# Redesigning a nanobody against an NlpC/P60 family protein

The target is an NlpC/P60 family protein from Selenomonadales, possibly a single domain of it.

Target sequence: MPAISDLVGKPFLDDAMGPDSYCCWGLAVEVFRRFGVCLPDYRAACASVASGIAEKGGEWVRCGGEMPVPALMLFTTAGICDHVGVYLGSEKFIHAHEMGGVTVVPTNHIFWKKRIEGYYRPGWLP

Starting nanobody, numbered sequentially along its chain: QVQLQESGGGLVQAGGSLRLSCAASGSVSSKAAMGWYRQAPGKQREFVAISYLGRTNYAGSVKGRFTISRDNAKNTVYLQMNSLEPEDTAVYYCNVFQYLTEYWGQGTQVTVSA

All structures and outcomes here are computer predictions, not measurements.

## Candidate 1

In the binder's CDR2, threonine 56 goes to phenylalanine and asparagine 57 to histidine. The parent, here the starting nanobody, has no reliable pose from which to read contacts. Predicted binding strength is lower than for the parent. The candidate cannot be placed either, so the cause is unclear, and both changes are dropped.

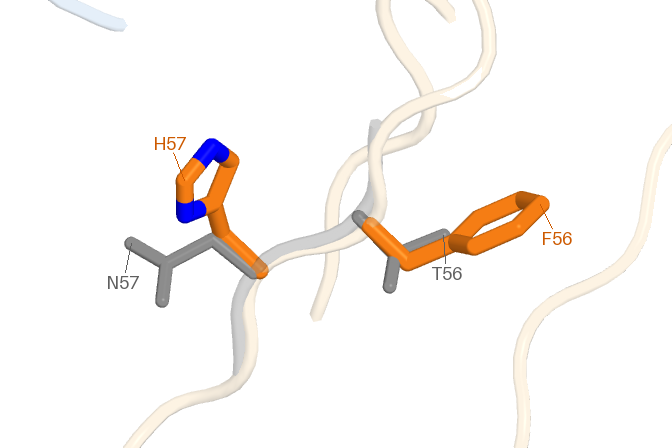
Threonine 56 to phenylalanine and asparagine 57 to histidine, with the parent overlaid on the candidate's pose; old side chains are gray, new ones orange, and target residues (none near enough here) blue. The close-ups each come from a single predicted structure, whose polar contacts are dashed; only those that persist from model to model count as bonds in the text.

## Candidate 2

Serine 30 goes to arginine in CDR1 and tyrosine 52 to lysine in CDR2, neither having assignable contacts beforehand. This form is predicted to grip the target more tightly and becomes the parent. A pose emerges in which Lys52 lies against target Ile80 and forms a salt bridge with Asp82. Arg30 finds no consistent partner, so the charge pair is the likelier cause, though neither change is tested alone.

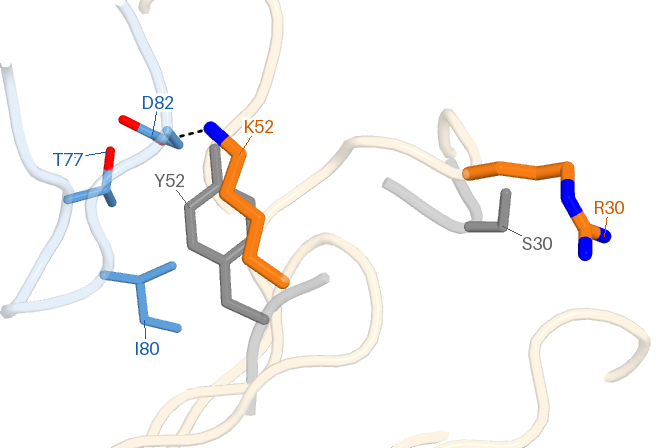
Serine 30 to arginine and tyrosine 52 to lysine, with target Thr77, Ile80 and Asp82.

## Candidate 3

CDR2 takes leucine 53 to phenylalanine and asparagine 57 to aspartate. Leu53 rests on target Ala47, and Asn57 hydrogen-bonds to the backbone of target Ala78. The computed verdict is strongly unfavorable, and the parent stays. No dependable pose remains. Losing the backbone bond may contribute, but the two effects cannot be separated here.

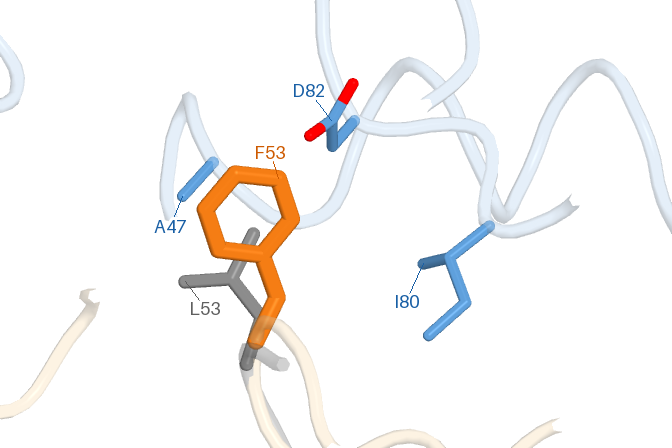
Leucine 53 to phenylalanine, overlaid on the parent's pose, with target Ala47, Ile80 and Asp82.

## Candidate 4

Asparagine 57 goes to valine and, in CDR3, leucine 100 to valine. Asn57 bonds to target Ala78, while Leu100 nestles among target His97, Met99, Phe111 and Trp112. The candidate is modelled as a far worse binder and is discarded. Its placement is uncertain. Valine's side chain cannot hydrogen-bond and is shorter than leucine's, so either site could suffer.

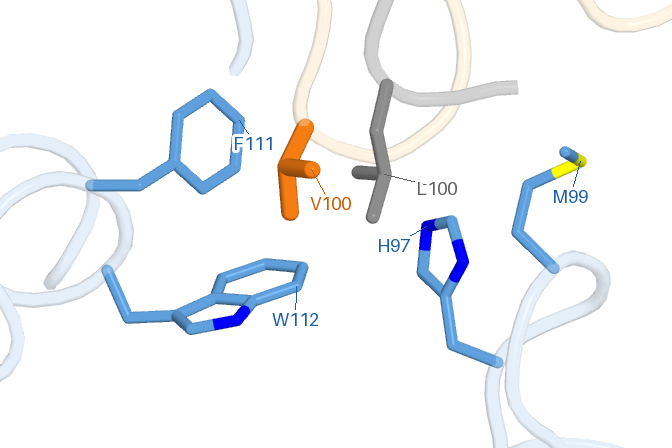
Leucine 100 to valine, with target His97, Met99, Phe111 and Trp112.

## Candidate 5

CDR3 takes phenylalanine 97 to tyrosine and tyrosine 99 to arginine. Phe97 contacts target Phe111, and Tyr99 lies against target Glu98 and Met99. Predicted binding strength seems level with the parent, which is retained. Tyr97 additionally reaches target Thr77, and Arg99 forms a salt bridge with target Glu98 while keeping Met99. The cost of stripping water from these polar groups may cancel the gains.

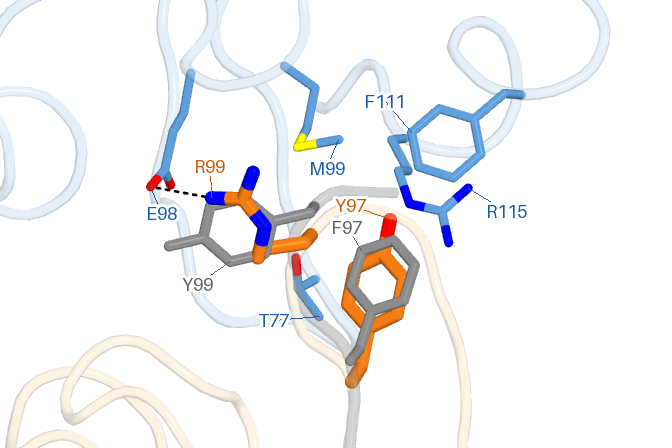
Phenylalanine 97 to tyrosine and tyrosine 99 to arginine, with target Thr77, Glu98, Met99, Phe111 and Arg115.

## Candidate 6

In CDR2, isoleucine 50 goes to valine and arginine 55 to phenylalanine. Ile50 covers target Thr77, Ala78 and Ile80. Arg55 also touches target Ile80, hydrogen-bonds to target Ser51 and pairs with target Glu55. This form is expected to grip less tightly and is set aside. It has no trustworthy pose, plausibly because phenylalanine cannot replace arginine's polar bonds and valine fills less space.

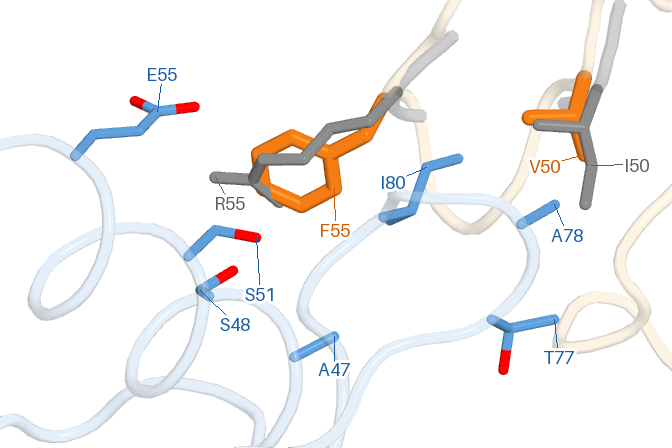
Isoleucine 50 to valine and arginine 55 to phenylalanine, with target Ser51, Glu55, Thr77, Ala78 and Ile80.

## Candidate 7

The single change is phenylalanine 97 to leucine, where CDR3 meets target Phe111. The predicted verdict is favorable, making this the parent. Leu97 keeps the same partner, so the contacts alone do not explain the gain. A smaller, more flexible hydrophobic group may fit the ring more comfortably.

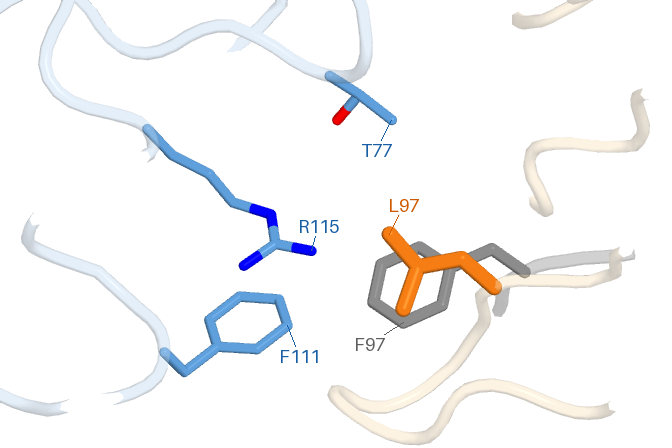
Phenylalanine 97 to leucine, with target Thr77, Phe111 and Arg115.

## Candidate 8

Lysine 31 goes to histidine in CDR1 and lysine 52 to threonine in CDR2. Lys31 forms salt bridges with target Asp14 and Glu98, as Lys52 does with target Asp82. The candidate is computed to be a much worse binder and is dropped. The pose becomes unreliable, probably because two largely neutral residues leave these acids without positive partners.

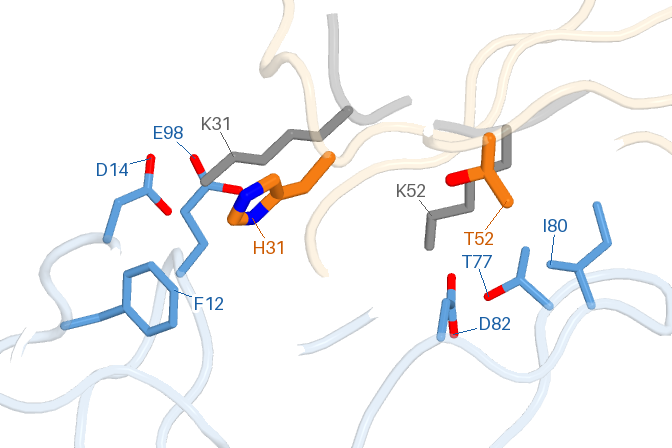
Lysine 31 to histidine and lysine 52 to threonine, with target Asp14, Asp82 and Glu98.

## Candidate 9

CDR3 takes glutamate 102 to serine. Glu102 only grazes target Arg115. Predicted binding strength falls far below the parent's, so glutamate stays. The binder can no longer be placed with confidence, which so faint a contact does not explain. Longer-range attraction or an influence on loop shape is possible.

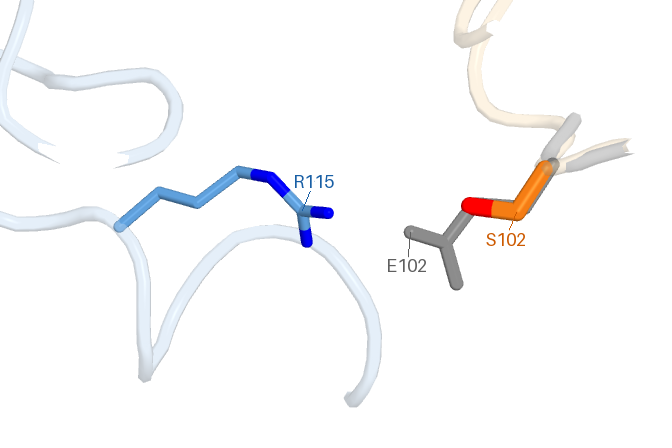
Glutamate 102 to serine, overlaid on the parent's pose, with target Arg115.

## Candidate 10

In CDR3, tyrosine 99 goes to glycine and leucine 100 to tyrosine. Tyr99 leans on target Met99, and Leu100 on target His97, Met99, Phe111 and Trp112. This form is modelled as gripping more tightly and becomes the parent. Tyr100 keeps those partners and adds a hydrogen bond to target Trp112, while Gly99 just brushes target Met99 and Phe111. The gain could come from the ring, its bond, or glycine letting the loop settle.

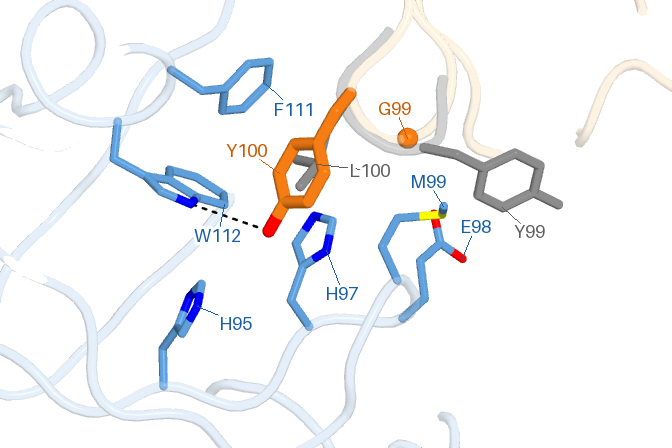
Tyrosine 99 to glycine and leucine 100 to tyrosine, with target His97, Met99, Phe111 and Trp112.

## Candidate 11

Asparagine 57 to aspartate now comes alone, at the CDR2 position bonded to the backbone of target Ala78. The computed verdict is unfavorable, and asparagine stays. Asp57 touches target Gly79 but loses the bond, and a new hydrogen bond from Lys52 to target Thr77 does not compensate. The site probably needs a hydrogen-bond donor, which asparagine's amide supplies and a carboxylate cannot.

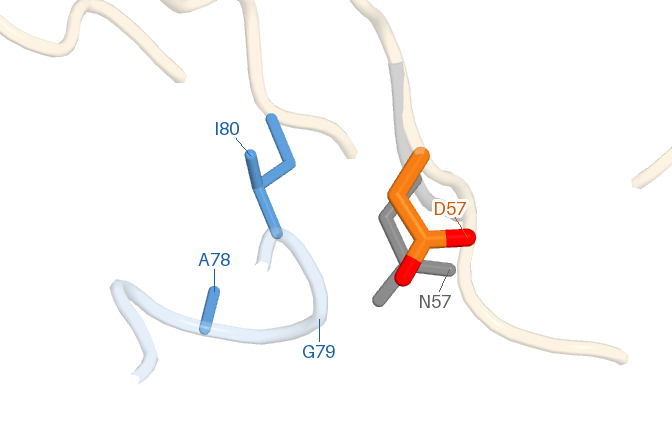
Asparagine 57 to aspartate, with target Ala78, Gly79 and Ile80.

## Candidate 12

CDR1 takes lysine 31 to isoleucine, replacing the partner of target Asp14 and Glu98. The candidate is predicted to be a worse binder and is not kept. Ile31 still rests against target Glu98, and Leu53 gains contact with target Ala47, but both salt bridges vanish. Positive charge appears to matter more here than hydrophobic bulk.

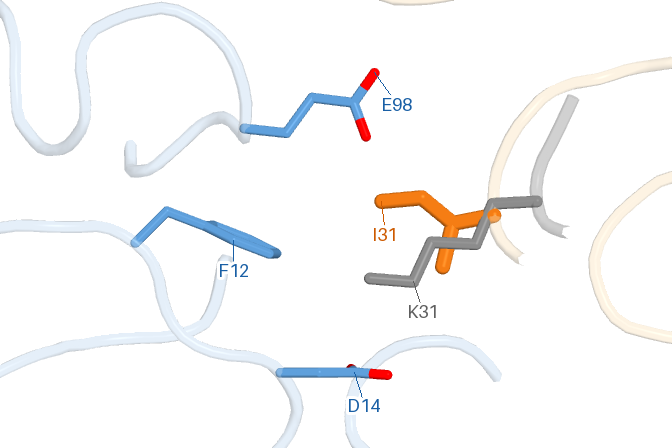
Lysine 31 to isoleucine, with target Phe12, Asp14 and Glu98.

## Candidate 13

In the binder's CDR2, serine 51 goes to leucine and leucine 53 to histidine. The old residues skim target Ile80 and Ala47, respectively. Modelled binding strength is lower, so the parent stands. Leu51 adds little, while His53 hydrogen-bonds to target Asp82 and Lys52 to target Thr77. However, Arg55 loses its bridge to target Glu55, and Tyr100 its bond to target Trp112, suggesting a shift that costs more than it gains.

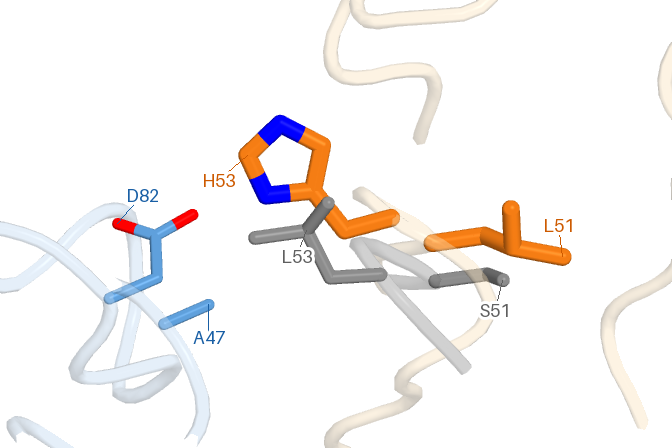
Serine 51 to leucine and leucine 53 to histidine, with target Ala47 and Asp82.

## Candidate 14

Lysine 31 goes to arginine in CDR1 and leucine 53 to phenylalanine in CDR2. Lys31 bridges target Asp14 and Glu98, while Leu53 scarcely reaches target Ala47. This form is predicted to hold on more tightly and becomes the parent. Arg31 preserves both bridges and meets target Phe12, and Phe53 lies against target Ala47 and Asp82. Either added contact may help. Phe53 is evidently acceptable here, which points toward Asp57 as a liability in candidate 3.

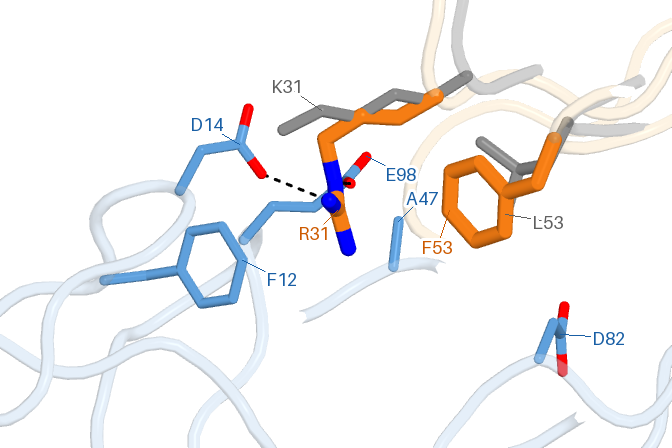
Lysine 31 to arginine and leucine 53 to phenylalanine, with target Phe12, Asp14, Ala47, Asp82 and Glu98.

## Candidate 15

CDR3 takes tyrosine 100 to glycine. Tyr100 contacts target His97, Met99, Phe111 and Trp112, hydrogen-bonding to the last. The predicted verdict is strongly unfavorable, and the change is discarded. No reliable pose survives. Removing the side chain probably uncovers this largely hydrophobic patch, and consecutive glycines may loosen the loop.

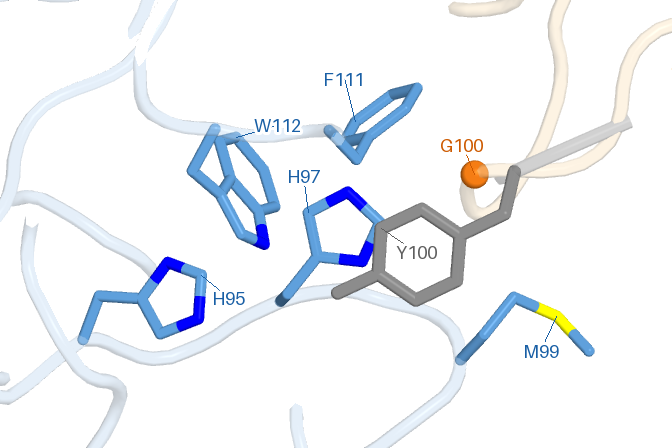
Tyrosine 100 to glycine, with target His97, Met99, Phe111 and Trp112.

## Candidate 16

Arginine 30 goes to tryptophan in CDR1 and tyrosine 100 to methionine in CDR3. Arg30 has no stable partner, while Tyr100 covers the hydrophobic patch and bonds to target Trp112. The candidate is computed to be a better binder, and both changes are kept. Trp30 reaches target Ala47. Met100 retains target Met99 and Phe111 but gives up His97 and Trp112, so the hydrogen bond appears dispensable. Tryptophan's new contact or methionine's flexible fit could account for the gain.

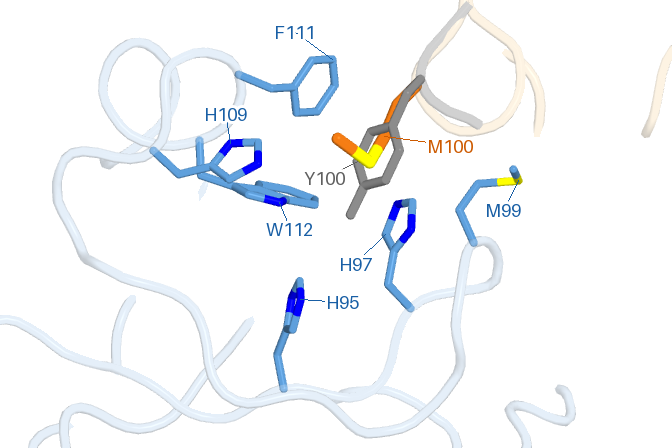
Tyrosine 100 to methionine, with target His97, Met99, Phe111 and Trp112.

## What the predictions favor

Candidate 16 is the best design overall, with a confidently modelled interface and far better predicted binding than the start. It carries Trp30, Arg31, Lys52, Phe53, Leu97, Gly99 and Met100.

Final sequence: QVQLQESGGGLVQAGGSLRLSCAASGSVSWRAAMGWYRQAPGKQREFVAISKFGRTNYAGSVKGRFTISRDNAKNTVYLQMNSLEPEDTAVYYCNVLQGMTEYWGQGTQVTVSA

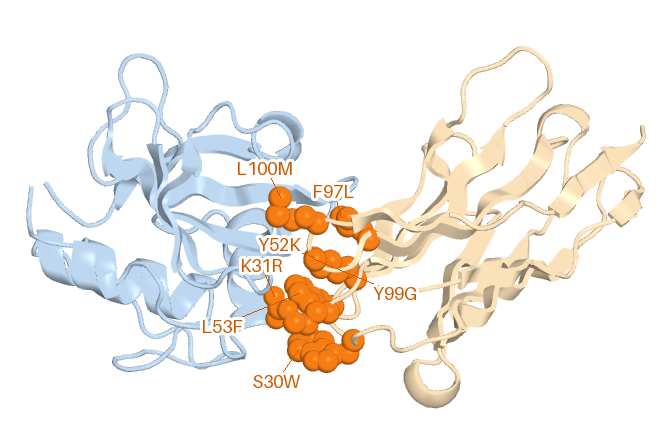
The final complex, with the target pale blue, the binder pale orange and side chains that differ from the start as orange spheres.

The predictions favor positive side chains opposite the target's acids: binder Arg31 against Asp14 and Glu98, Lys52 against Asp82, and Arg55 against Glu55. They also favor a hydrogen-bond donor at binder position 57 for the backbone of target Ala78.

Around target Met99 and Phe111, they favor leucine at binder position 97 and a sizeable, mostly hydrophobic residue at 100. Binder Gly99 needs no side chain, bonding to target Glu98 through its backbone. Further packing comes from Trp30 and Phe53 on target Ala47, and from Ile50 and framework Phe47 around target Ala78.

The predictions argue against neutralizing the positive positions, placing aspartate at 57, or stripping the side chain from 100. They also favor keeping binder Glu102, although its contacts do not show why.